The target is SsrA-binding protein from Polynucleobacter asymbioticus.

Target sequence: MSIVDNKKAFFDYFIEERFEAGLVLEGWEVKAIRAGRVHVKEAYVVIRKAELFLIGCHITPLLSASTHIVPDSTRTRKLLLNAIEIRKLIGKVEQKGYTLVPLNLHFTKGNVKCEIGLARGKKQHDKRAATKEREWEVQKGRIARGDLNA

Starting minibinder: QKEEREKEFQRLFKLLEKRLKQIEFDEKVLLYAAEQQAKNGPDEIRDKMIKRPLKDVPSKAQFWQQLYQRLQQAYKSGSGSSSELAYIQEAFQQ

Computed backbone of the complex, before any changes:
Amino acid sequence: MSIVDNKKAFFDYFIEERFEAGLVLEGWEVKAIRAGRVHVKEAYVVIRKAELFLIGCHITPLLSASTHIVPDSTRTRKLLLNAIEIRKLIGKVEQKGYTLVPLNLHFTKGNVKCEIGLARGKKQHDKRAATKEREWEVQKGRIARGDLNA
Amino acid sequence: QKEEREKEFQRLFKLLEKRLKQIEFDEKVLLYAAEQQAKNGPDEIRDKMIKRPLKDVPSKAQFWQQLYQRLQQAYKSGSGSSSELAYIQEAFQQ
Repeated sequence: MSIVDNKKAFFDYFIEERFEAGLVLEGWEVKAIRAGRVHVKEAYVVIRKAELFLIGCHITPLLSASTHIVPDSTRTRKLLLNAIEIRKLIGKVEQKGYTLVPLNLHFTKGNVKCEIGLARGKKQHDKRAATKEREWEVQKGRIARGDLNA
Repeated sequence: QKEEREKEFQRLFKLLEKRLKQIEFDEKVLLYAAEQQAKNGPDEIRDKMIKRPLKDVPSKAQFWQQLYQRLQQAYKSGSGSSSELAYIQEAFQQ
């Protein structure tokens, strides 16, 4: 059963391969997703230390959330793939211009699953790599200091 | 009444500590992701997908750190009002 589709991903990227991943969720998140209170259009996937994480996925708590729950709408969430698939993806994303994006969230046998796309950016990725590395180093310093200029 | 107040402070300290640890982990993952995208990723993806979430982390951390400090001051003073504790608890529900 489809829950949400990331239609923007198909406009922004060429999707070369797709992988189905489990998603580690808290109980309040599952309930919110069943109610359709989830957005993935600004989300992406990263591999870190051989683990996959869904970043920037927004899940809005239902009004009935308990005070014993610590809801964070945009927390980093772990994705579940087997080790063989993770190793394949590690090799693929090391290629220039590739990244991972969520394509959809859906239910399989009552569990929330995320389809992940191996994506390549359209046409602009090559010429700006050096510039973006410099910009990223500046931005990383601002974030580490907690400096968010309004 | 004193025991009930102490239990409520302990509960809120645990919730705030959990939130701050979660934010710290999120920052570590986001910084790592941005470094990987800078090396090999598409330029537009780094700007749109990694930098944008990282802009939110410092202000999110500052908000919860301020709430933690407020709880510490209320606990140390012995004066934390029920309305102040309710304010902190409502922040978790938003």

Every structure and outcome here is a computed prediction, with no experiment behind it.

## Round 1: D26N, K28R, A38S

Is the D26N, K28R, A38S variant worth pursuing for binding?

Prediction: No, it binds worse than the starting design, which remains our reference, the best design so far. Binder Asp26 hydrogen-bonds to target Thr76, while binder Lys28 grazes target Arg48 and binder Ala38 has no steady partner. The variant cannot be placed reliably, so its contacts offer no explanation.

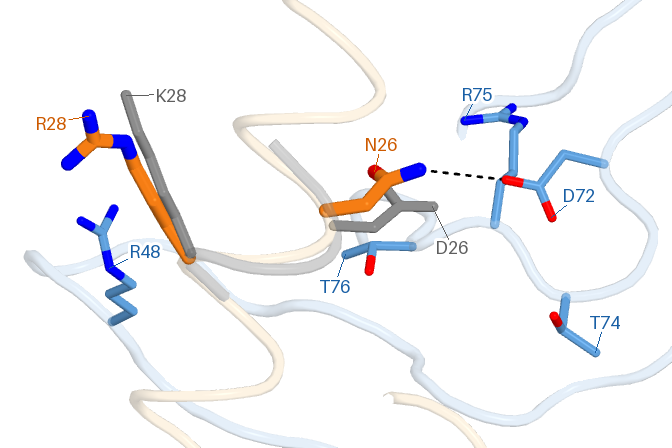
D26N and K28R, with old side chains gray, new ones orange, and target Arg48, Asp72 and Thr76 blue. These views use one predicted model apiece and draw its polar contacts as dashes; the text follows the consensus of the predictions, so the two can differ.

## Round 2: M49F

Does M49F do anything to binding at all?

Prediction: Not really, it's neutral. Met49, in the binder's second helix, rests against target Tyr44. Phenylalanine keeps that contact and reaches target Ile55, but binder Val29 loses Ile55, so the effects may cancel.

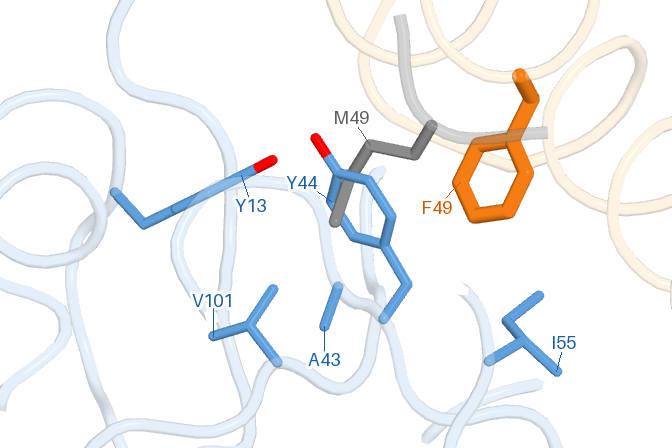
M49F beside target Tyr44 and Ile55.

## Round 3: R11N, V29A, E35L

Any binding benefit from R11N, V29A and E35L?

Prediction: None. They're a major liability. In the binder's first helix, Arg11 and Glu35 make little contact, but Val29 nestles against target Phe53, Ile55 and Thr76. Alanine may underfill this largely hydrophobic patch, though the new pose is uncertain and no change is isolated.

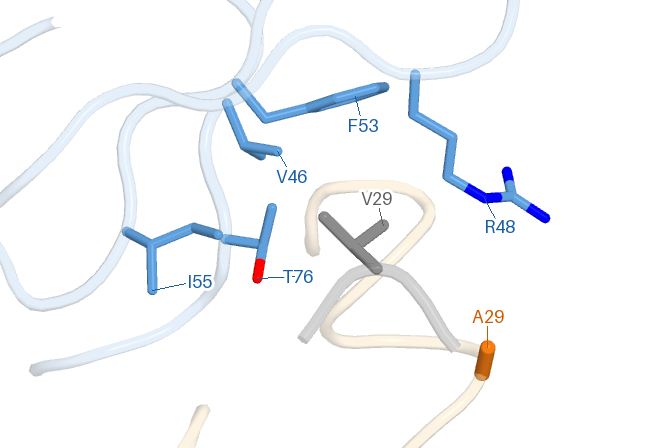
V29A overlaid on the reference pose, near target Phe53, Ile55 and Thr76.

## Round 4: R11N, D26T, A33S

Is the R11N, D26T, A33S variant worth pursuing?

Prediction: Not for binding; it's essentially unchanged. The binder shifts, and R11N gives up a faint touch on target His68. D26T preserves hydrogen bonding to target Thr76 while removing a negative charge near target Asp72, and A33S keeps contact with target Val46. Aspartate therefore seems replaceable at binder position 26.

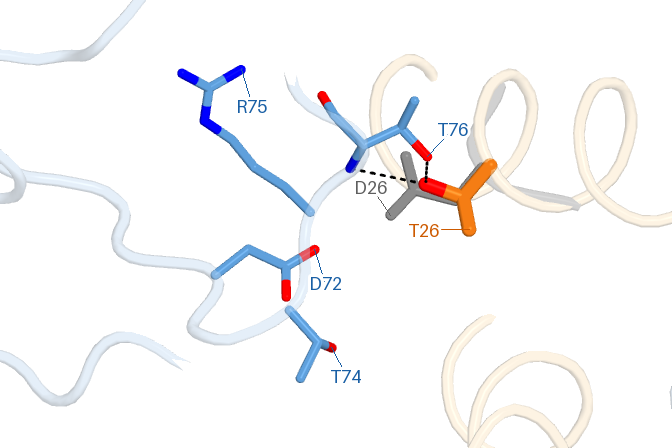
D26T beside target Asp72 and Thr76.

## Round 5: P53D

Does P53D do anything to binding?

Prediction: Yes, it strengthens it greatly, and this variant becomes the reference. Pro53, in the binder's second helix, has no steady partner, whereas aspartate lies against target Tyr44 and hydrogen-bonds to it. Binder Pro42 also gains target Tyr13 and Tyr98. A carboxylate suits a tyrosine hydroxyl, and removing proline may steady the helix too.

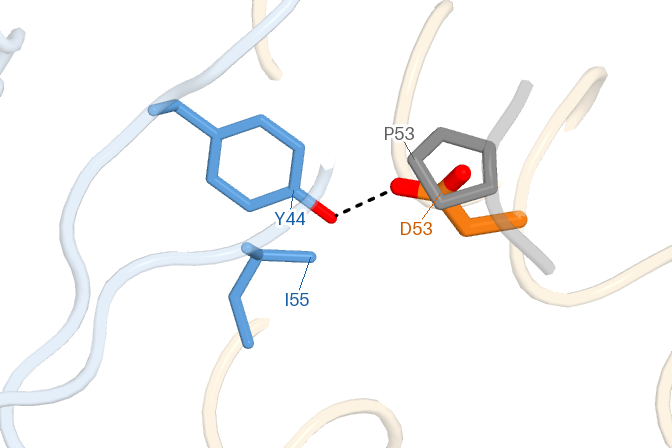
P53D beside target Tyr44 and Ile55.

## Round 6: K48R

Any binding benefit from K48R?

Prediction: No benefit, no harm. Either side chain at this second-helix position touches target Tyr44, forms a salt bridge with target Glu42 and sits near the like charge of target Lys8.

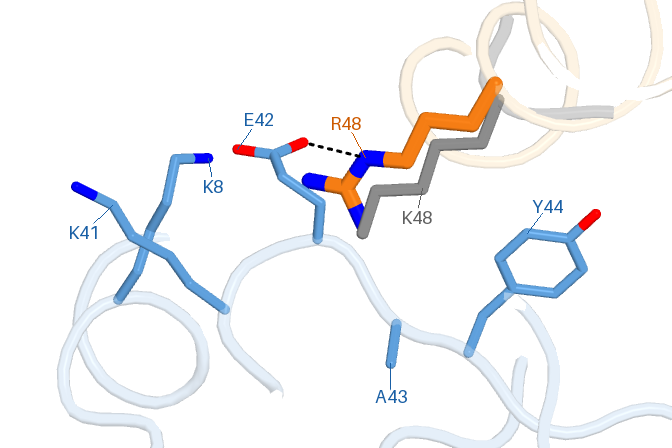
K48R near target Lys8, Glu42 and Tyr44, with the old binder overlaid on the new pose.

## Round 7: M49P

Is the M49P variant worth pursuing for binding?

Prediction: No, it binds worse. Binder position 49 trades target Tyr44 for Glu42, the pose shifts, and binder Val29 leaves target Arg48 and Phe53. Lost packing is a plausible cause, and proline, lacking a backbone NH, may also distort the helix.

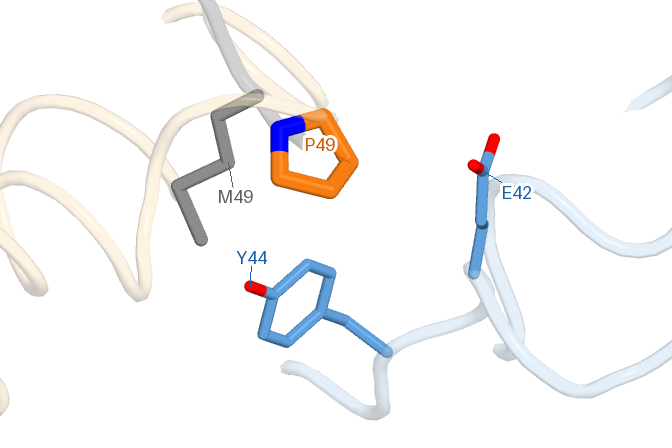
M49P near target Glu42 and Tyr44, with the old binder overlaid on the new pose.

## Round 8: Y32G, N40Y, F92M

Do Y32G, N40Y and F92M do anything to binding?

Prediction: Yes, they strengthen it, and all three join P53D in the reference. At the end of the first helix, N40Y exchanges a backbone hydrogen bond with target Gly97 for packing against target Ile47, Val93 and Glu94. Y32G gives up target Arg48, while F92M keeps target Val70. In the shifted pose, binder Asp43 hydrogen-bonds to target Tyr13. An aromatic ring covering hydrophobic side chains could explain the gain, but the credit belongs to the set.

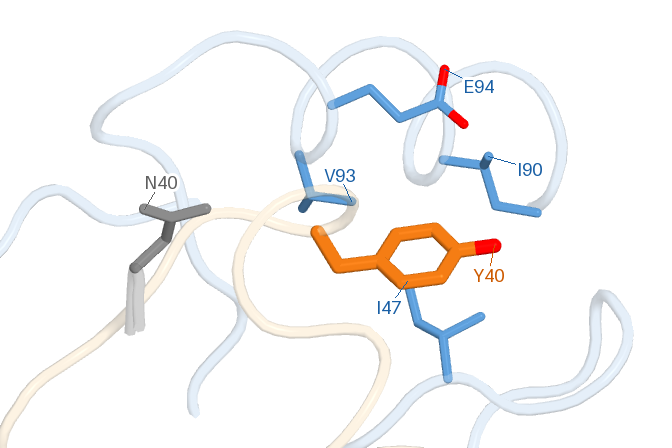
N40Y near target Ile47, Val93 and Glu94, with the old binder overlaid on the new pose.

## Round 9: V29M, K48R, M49F

Any binding benefit from V29M, K48R and M49F?

Prediction: Neither benefit nor harm. V29M keeps target Arg48 and swaps target Thr76 for Val46 and Phe53, apparently an even trade. Binder position 48 now has no steady partner either way, and M49F retains target Glu42 and Tyr44.

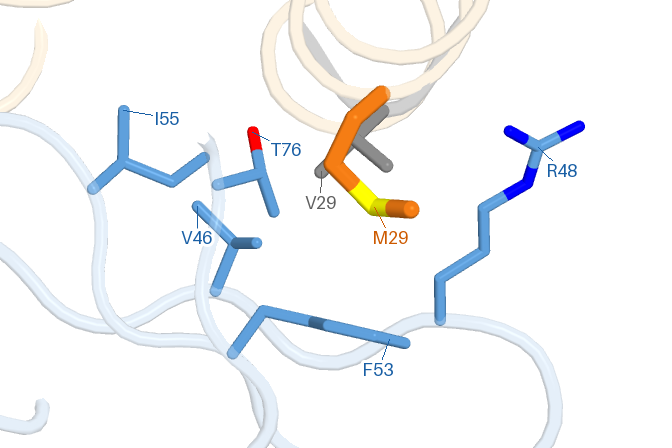
V29M among target Val46, Arg48, Phe53 and Thr76.

## Round 10: F25H, G41W, M92V

Is the F25H, G41W, M92V variant worth pursuing?

Prediction: No, it binds far worse. In the reference, binder Phe25 covers target Phe53 and Thr76, and binder Met92 meets target Val70. Gly41, in a binder loop, makes a backbone hydrogen bond with target Val93. Bulky tryptophan might disrupt that turn, but without a trustworthy pose any of the changes could be responsible.

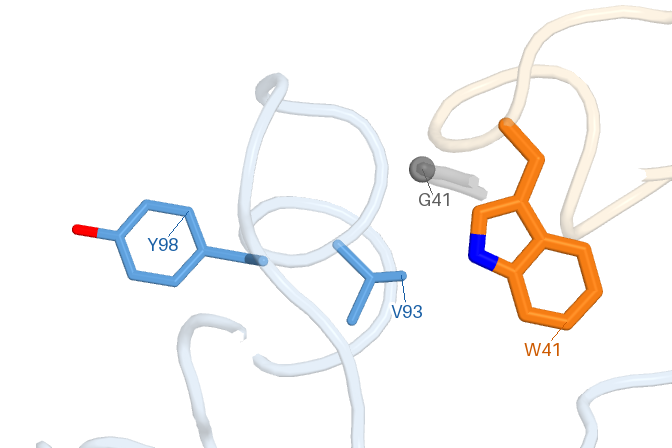
G41W overlaid on the reference pose, near target Val93 and Tyr98.

## Round 11: E44D, R46Q, M49R

Do E44D, R46Q and M49R affect binding at all?

Prediction: Not really, they're neutral. Binder position 44 stays unengaged, and R46Q keeps target Tyr44 and Thr99. M49R retains its packing, adding a salt bridge to target Glu42 and hydrogen bonds to the backbone of target Lys41 and Ala43. Binder Tyr40 loses target Val93, however, which may offset those additions.

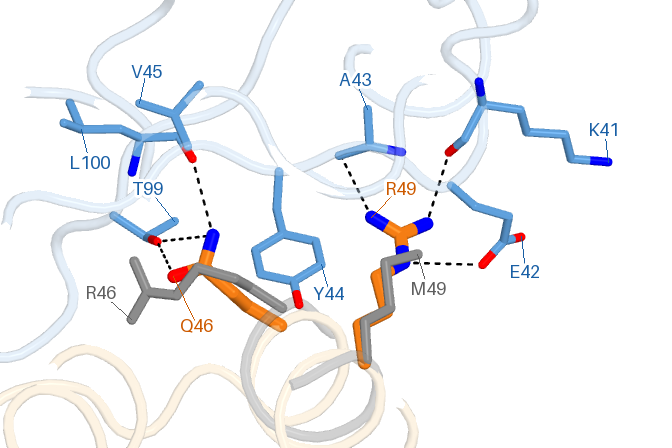
M49R and R46Q near target Glu42, Tyr44 and Thr99, with the old binder overlaid on the new pose.

## Round 12: L15V, R19L, R52L

Any binding benefit from L15V, R19L and R52L?

Prediction: None. They're a serious liability. In the reference, binder Leu15 touches target Val70, while binder Arg19 and Arg52 form salt bridges with target Asp72 and Glu42, respectively. Leucine cannot pair with those charges, a plausible cost, although the variant's placement is unresolved.

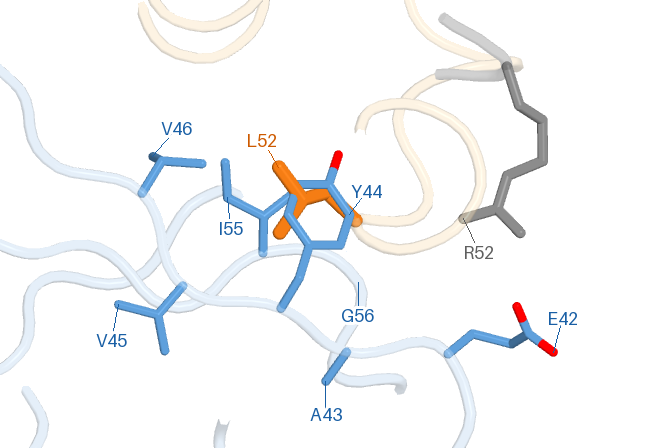
R52L overlaid on the reference pose, near target Glu42 and Tyr44.

## Round 13: L30S, I50V, Q93E

Is the L30S, I50V, Q93E variant worth pursuing for binding?

Prediction: No, it binds much worse. L30S and I50V both lose target Tyr44, and the serine only skims target Ile55. In the third helix, Q93E loses a hydrogen bond to the backbone of target Ile69. The pose shifts, perhaps because the smaller side chains no longer support it.

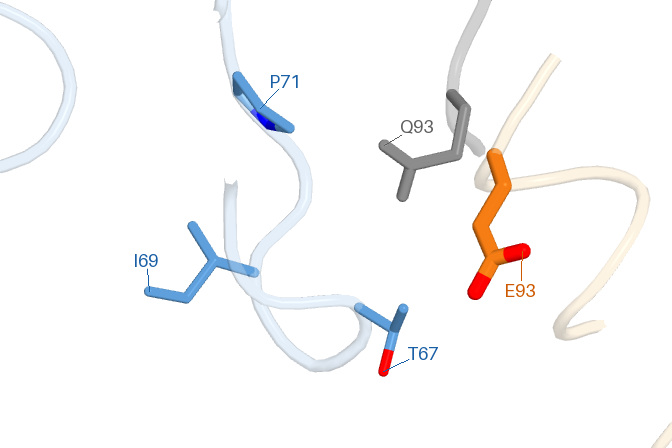
Q93E beside target Thr67, Ile69 and Pro71.

## Round 14: R19K, V29F, R52L

Do R19K, V29F and R52L do anything to binding?

Prediction: Yes, they weaken it sharply. No dependable pose emerges, so explanations are tentative. R52L removes the charge paired with target Glu42, R19K may alter the bridge to target Asp72, and V29F could crowd the space by target Arg48 and Thr76 with a rigid ring.

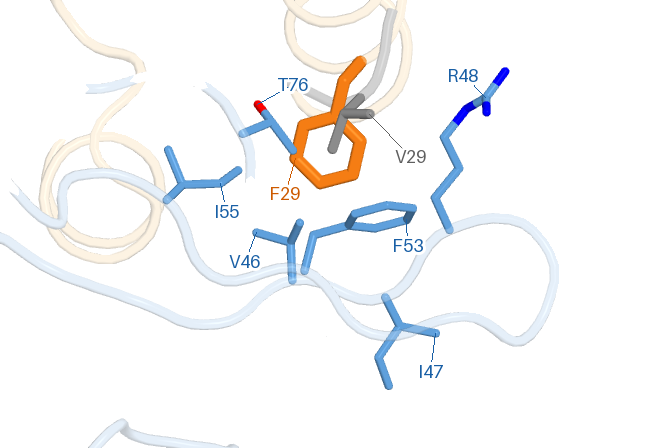
V29F overlaid on the reference pose, near target Arg48, Phe53 and Thr76.

## Round 15: F25S, I45L, K60N

Any binding benefit from F25S, I45L and K60N?

Prediction: None. The cost is large. F25S abandons target Phe53 and Thr76, whereas I45L keeps target Asp12 and Tyr13, and K60N loses only a glancing contact with target Thr74. The missing aromatic ring is the likeliest cause, though it is not tested alone.

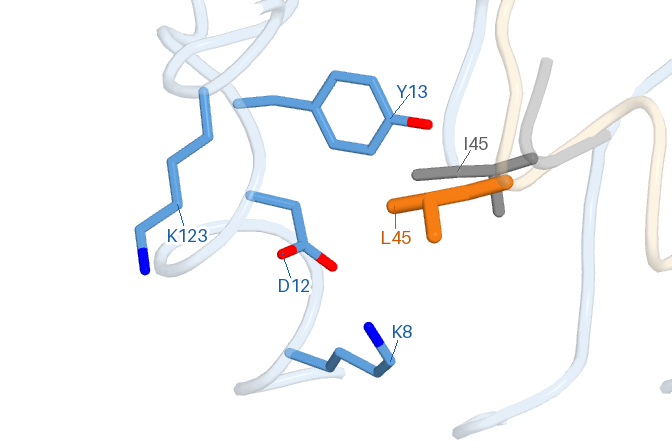
I45L beside target Asp12 and Tyr13.

## Round 16: M49F

Is M49F worth pursuing on the current reference?

Prediction: Not for binding; it's about the same. Both side chains lie against target Glu42 and Tyr44. Binder Gln93 loses its hydrogen bond to the backbone of target Ile69, at no evident cost.

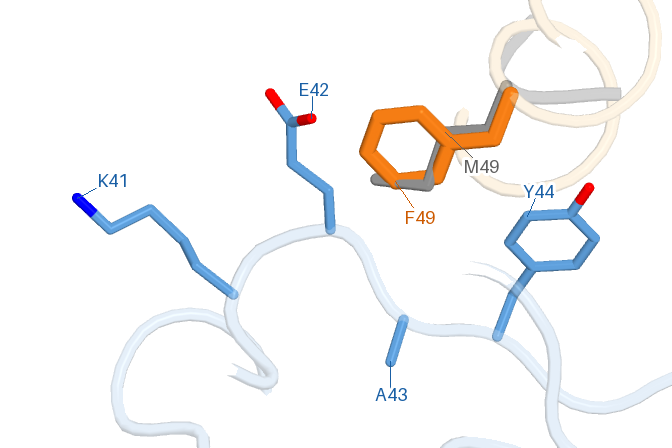
M49F beside target Glu42 and Tyr44.

## What this target wants

The best design comes from round 8. It carries Y32G, N40Y, P53D and F92M, and is predicted to bind far better than the start, with a confidently modelled interface.

Final sequence: QKEEREKEFQRLFKLLEKRLKQIEFDEKVLLGAAEQQAKYGPDEIRDKMIKRDLKDVPSKAQFWQQLYQRLQQAYKSGSGSSSELAYIQEAMQQ

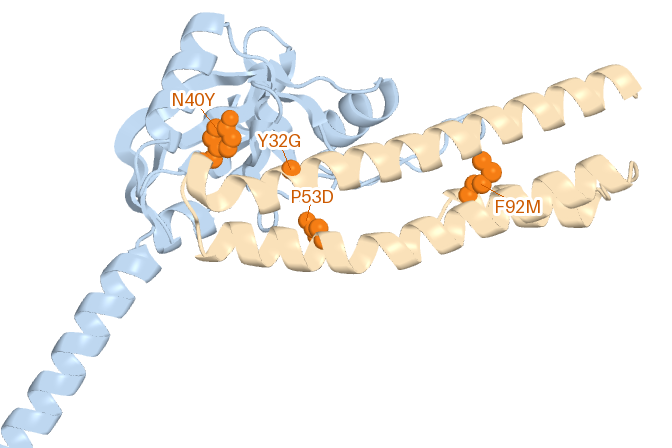
The final complex, with the target pale blue, the binder pale orange and the changed side chains as orange spheres.

The predictions favor a binder that surrounds target Tyr44. Binder Asp53, the only change to help on its own, supplies a hydrogen bond, while binder Leu30 and Ile50 supply hydrophobic bulk. Binder position 49 accepts methionine, phenylalanine or arginine, all of which reach that tyrosine, but fares worse with proline.

Along the binder's first helix, they favor an aromatic Phe25 against target Phe53, valine or methionine at position 29, and aspartate or threonine at position 26 to hydrogen-bond with target Thr76. Binder Tyr40 and Gly41 suit the surface around target Val93, and binder Leu15 and Met92 give target Val70 nonpolar company. Binder Arg19 and Arg52 complement the acidic target Asp72 and Glu42.

Most of these preferences are inferred from combined changes. With that caution, the predictions argue against shrinking the binder's hydrophobic contacts, making its salt-bridging arginines nonpolar, or forcing large rings into its positions 29 and 41.